The starting design was an antibody Fv set against a short helix and the neighbouring loops of pli1, an E3 SUMO-protein ligase from Schizosaccharomyces pombe. All structures and binding outcomes here were computed, not measured.

Target: YSRPFAPVVHSRIRFRKSPFYDILEQFNAPFVVPACVGTRNTISFSFHVTPPALSKLLNDPKQYRVYLFSTPSETIGFGNCLMEFPTPQMELRINNQVAHANYRRLKGKPGTTNPADITDLVSKYAGPPGNNVVIYYMNSTKSYSVVVCFVKVY

Starting design: VH: EVQLVESGGGLVQPGGSLRLSCAASGFTFSRWYIQWVRQAPGKGLEWVAYITPYTGFTRYADSVKGRFTISADTSKNTAYLQMNSLRAEDTAVYYCARWSYNAFDIWGQGTLVTVSS VL: DIQMTQSPSSLSASVGDRVTITCRASQDINNYVAWYQQKPGKAPKLLIYRASSLQSGVPSRFSGSRSGTDFTLTISSLQPEDFATYYCQQYDDMPYTFGQGTKVEIK

Co-folded model of the target and the binder:
């Protein structure tokens, strides 16, 4: 149940600043991952990498990356959002390949989770199949908002 | 041979509409950003819009936003620029071009749009 | 928007002359600059990308360079077929923007 795309202007999620990267662009409207307790759920959405971002990814891959961020949906209106995945019981796939990320928080502390670096799984073409995100998960007690962003790393 | 061919230009009154076509041949149309760049008579180049033909993502220059709509039909290897509410300052040769991730590497021959009373 | 300020707007030069055209970007754009040649009645033709990389099939007398936000196109020995207008273009961020052009006249 993927949505192939939409030509849309979208709300930007304002994450707390990091000394390790700058968020330059958000590629998709915040996608809601609903709470899911005691059952499994699967959600999917699509994004495209903009032409300037593609130029940078192809030419300067050490400096420019594509990160997937997540934060509780209830917090996105307040700014300084903290990176938090819905549940450690999840699998993230980009273009049908498993992404390697650490979904756990250190002792439940907010903001101790890194965003997922999905750069090597992102299609660097404008055409088919595009870029698809699939999240398999269970036991998420909150709804989360997920965005894919273009970042500069230090 | 890799080729882009524009058509649909002509004379139109202010407030009128035109639809331009950009027909592609010799490459996989759906894998590329297709863009429109225009050039007013005796003037420089101005980027107008792009589309990703397969996924349909679009972006527009502020000068045309809300008046122009870019679209694509991948079964016909053709992109379109629907121009509404035309103004005299839209008078230009309109080029379609393929973006190669570092440059516009393939350009059509251009089609002239004249907006005049 | 990123502005590209191109100079001169026109120049006259003799066959064999070294010609230099400059663009200044309004902000840091790294090396995301392309240069195009346009002859009257024709579409632009790509010469240089990434500030200094020569496009395939373009004569080696064309070269590009960068110093900070200043970008330069050089024709080392002007030929009669180099009569044209030249444009720089940045592609660091949308919207893509072009310099206003430099008309090169051979005299």

Numbering runs sequentially along each chain, not by an antibody scheme. The light chain faced the helix, with M94 and Y96 against target P52, and D92 and R50 forming salt bridges to target K56 and D60. Heavy Y33 lay among target H48, P51, L54 and A126, while heavy R31 and Y54 reached the target loop from Y125 to P128.

The first design, M to F at light position 94, had no clear effect on predicted binding. Methionine had touched target P52, and the ring reached P51 as well, but the wider contact brought no advantage. The start remained the baseline.

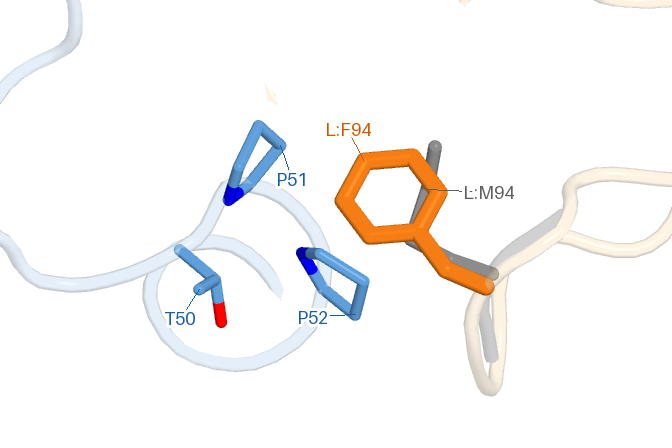
M to F at light 94 beside target T50, P51 and P52, with the old side chain gray, the new one orange and the target blue. The close-ups each come from a single predicted structure, whose polar contacts are dashed; a bond that most other predictions lack is treated as absent in the text.

The modelled outcome of Y to W at heavy position 54 was essentially no change. Tyrosine had rested on target G127 and P128, and the larger indole also covered A126 and G130. Tyrosine stayed.

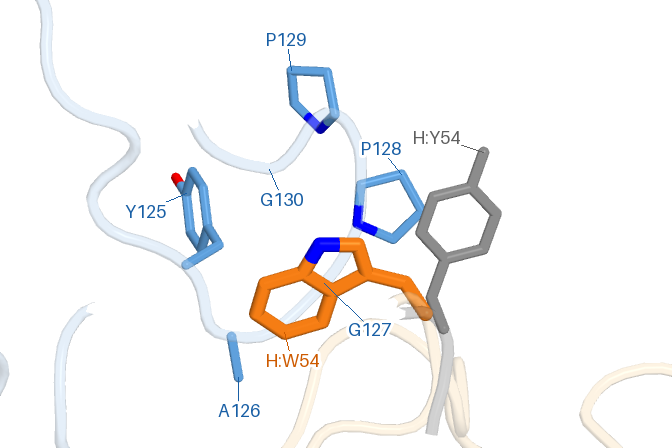
Y to W at heavy 54, along target Y125 through G130.

For predicted binding, M to L at light position 94 was beneficial, and this became the baseline. Leucine kept the contact with target P52, and heavy Y50 gained one with target H48. A branched, less flexible hydrophobic side chain may settle against proline at a lower entropic cost.

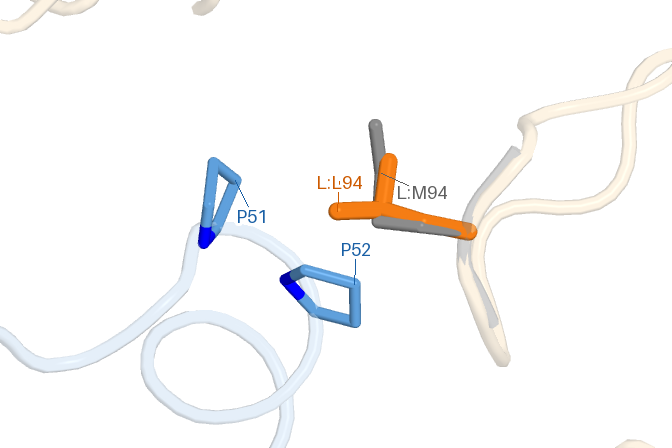
M to L at light 94, beside target P51 and P52.

After Y to S at light position 91, computed binding was worse than the baseline's. The tyrosine had lain against target S55, whereas serine only grazed P52. Removing the ring probably left part of the helix uncovered, and the substitution was dropped.

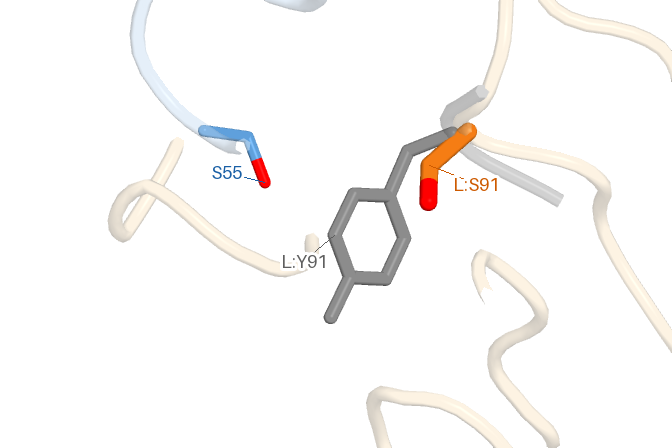
Y to S at light 91, with target S55.

Introducing Y to M at heavy position 54 left predicted binding about where it was. Contact shifted from target P128 to P129, and heavy W32 gained backbone hydrogen bonds to target A126 and G127. Tyrosine was kept, though this loop seemed indifferent among the large side chains tried.

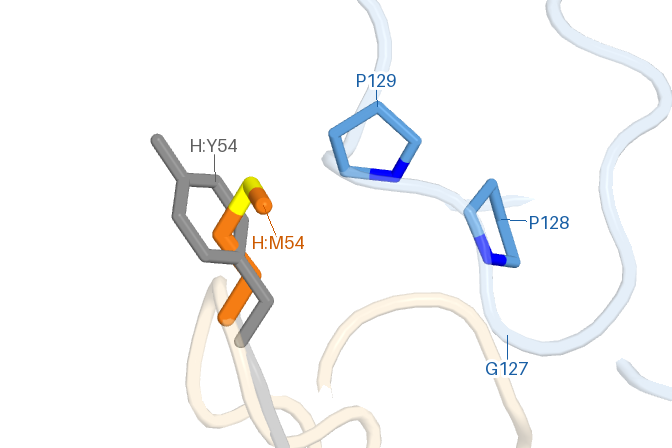
Y to M at heavy 54, near target G127, P128 and P129.

The predicted result of Q to H at heavy position 35 was an improvement, so it was carried forward. Both residues only brushed target P51, and light R50 lost its hydrogen bond to target N59. These contacts did not explain the gain.

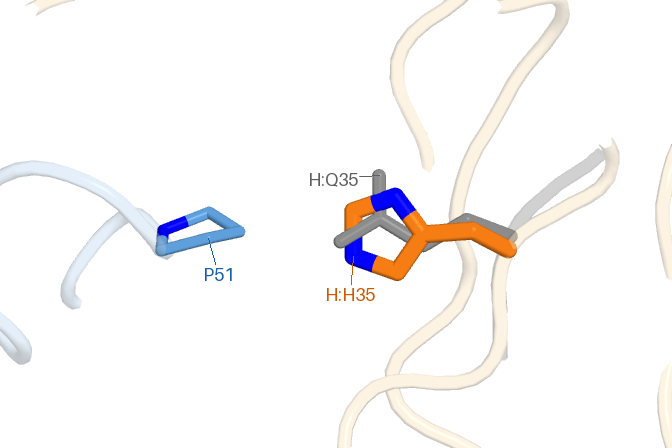
Q to H at heavy 35, with target P51.

Together, W to R at heavy position 32 and D to I at light position 93 were strongly detrimental to modelled binding and were discarded. Before and after, the positions made only marginal contact with target A126 and P52, respectively. The shift in charge or altered support for the binder's loops could have mattered, but neither substitution was tested alone.

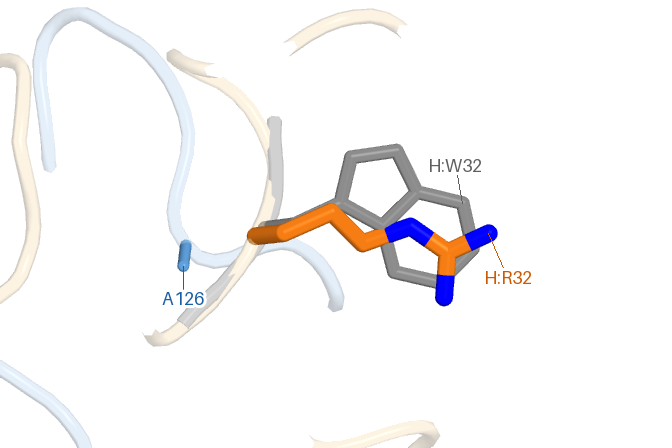
W to R at heavy 32, near target A126.

With Y to T at heavy position 50 and Y to S at light position 32, predicted binding fell far below the baseline. Heavy Y50 had contacted target H48 and P51, hydrogen bonding to the histidine, while light Y32 had leaned on target K56 and hydrogen bonded to D60. The smaller residues kept a hydroxyl but presumably lacked the reach. This design could not be placed reliably on the target, and both tyrosines stayed.

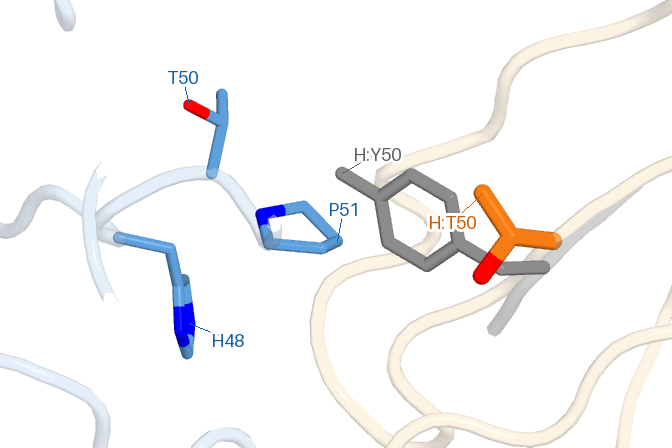
Y to T at heavy 50, with target H48, T50 and P51.

On its own, W to H at heavy position 32 made no appreciable difference to computed binding and was not kept. Histidine, like tryptophan, scarcely met target A126, suggesting that the full bulk of an indole was unnecessary.

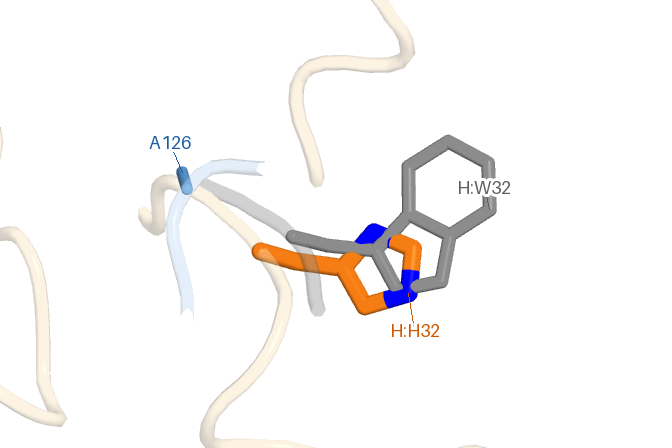
W to H at heavy 32, near target A126.

The outcome of W to Y at heavy position 32 plus F to Y at heavy position 57 was a slight predicted improvement, giving a new baseline. The former remained at the fringe of target A126, and the latter still lay against target H48. Elsewhere, heavy Y33 and Y54 picked up target T50 and G130, and light R50 regained its hydrogen bond to target N59. A subtle reseating may have helped, but the credit could not be divided.

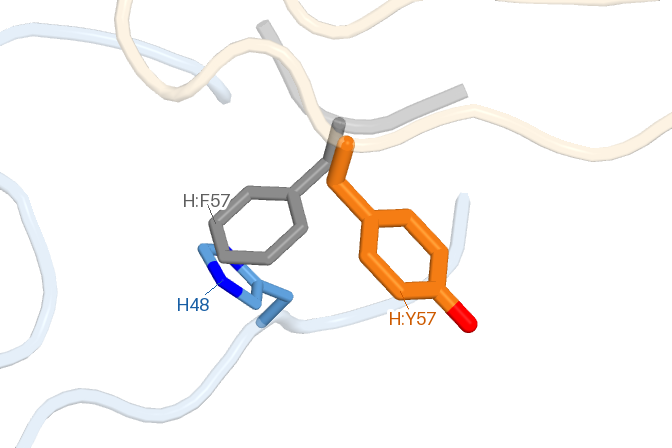
F to Y at heavy 57, beside target H48.

Combining Y to W at heavy position 32 with L to D at light position 94 was highly detrimental in the prediction, and the baseline stood. The old residues had skimmed target A126 and pressed on P52, respectively, and no dependable pose emerged for their replacements. Tryptophan had been tolerated earlier, and a carboxylate would plausibly suit a nonpolar proline ring poorly, though the aspartate was not tested separately.

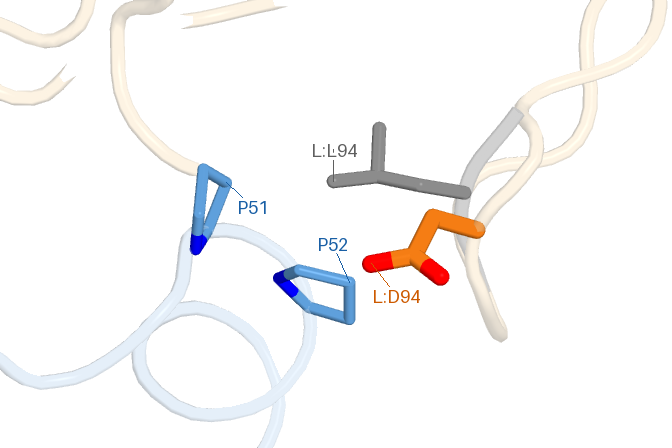
L to D at light 94, with target P51 and P52.

Expected binding after Y to V at heavy position 33 and Y to I at light position 96 was far worse than the baseline's, so neither was retained. Heavy Y33 had hydrogen bonded to the backbone of target V49 and touched T50, P51, L54 and A126, while light Y96 had covered target P52. The new arrangement was too uncertain to read, but smaller aliphatic side chains could supply neither a hydroxyl nor a broad ring, a likely reason for the loss.

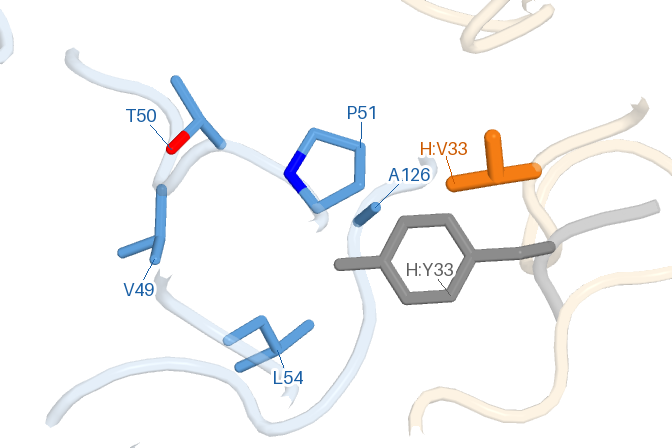
Y to V at heavy 33, among target V49, T50, P51, L54 and A126.

Introduced together, S to L at heavy position 30 and R to E at heavy position 31 had little effect on predicted binding and were not adopted. Where serine had hardly met the loop, leucine rested on target P128 and made a backbone hydrogen bond with G127. Glutamate gave up arginine's packing against target Y125 and its backbone bond with A126. The gain and loss may have cancelled.

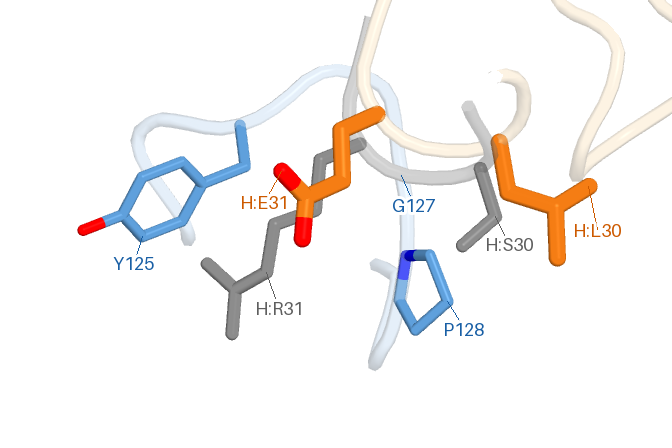
S to L at heavy 30 and R to E at heavy 31, with target Y125, G127 and P128.

The computed result of W to L at heavy position 99 and N to L at heavy position 102 was a large loss. Heavy L99 sat against target P51, which tryptophan had only grazed, but heavy L102 could not reproduce asparagine's hydrogen bond to target N59. Losing that bond, or the tryptophan's possible support of the binder's loop, may have been responsible.

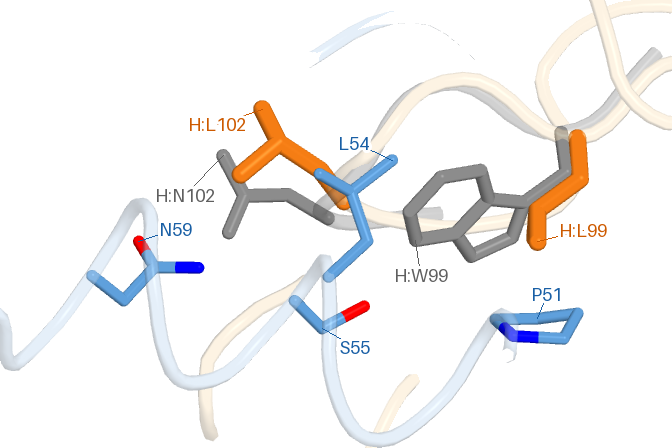
W to L at heavy 99 and N to L at heavy 102, with target P51, L54, S55 and N59.

The best design overall carried M to L at light 94, Q to H at heavy 35, W to Y at heavy 32 and F to Y at heavy 57. Its predicted binding was far better than the start's, with a confidently modelled interface.

Final design: VH: EVQLVESGGGLVQPGGSLRLSCAASGFTFSRYYIHWVRQAPGKGLEWVAYITPYTGYTRYADSVKGRFTISADTSKNTAYLQMNSLRAEDTAVYYCARWSYNAFDIWGQGTLVTVSS VL: DIQMTQSPSSLSASVGDRVTITCRASQDINNYVAWYQQKPGKAPKLLIYRASSLQSGVPSRFSGSRSGTDFTLTISSLQPEDFATYYCQQYDDLPYTFGQGTKVEIK

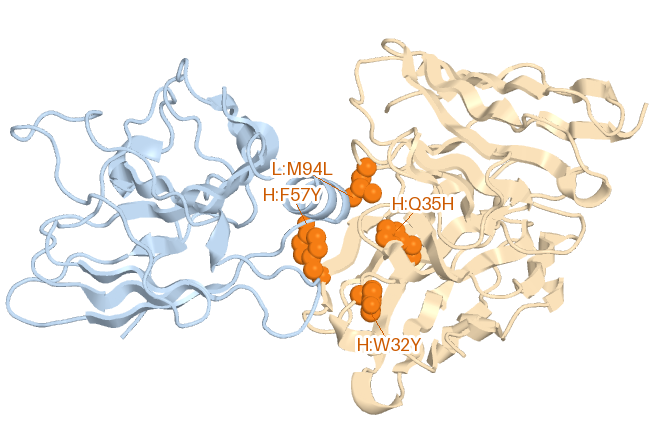
The final complex, with the target pale blue, the binder pale orange and side chains that differ from the start as orange spheres.

For this target, the predictions favored aromatic coverage of the helix and the stretch leading into it, supplied by tyrosines at heavy 33, 50 and 57 and light 32, 91 and 96, with leucine at light 94 against target P52. The best model also held polar partners: light D92 for target K56, heavy N102 and light R50 for target N59, and heavy R59 for target E25. Histidine was preferred to glutamine at heavy 35, while heavy 32 accepted several rings and heavy 54 several large side chains.

The predictions argued against shrinking light Y91 to serine. On evidence from paired substitutions only, they also disfavored trimming the tyrosines at heavy 33 and 50 or light 32 and 96, placing charge at light 94 or heavy 32, isoleucine at light 93, and leucines at heavy 99 and 102.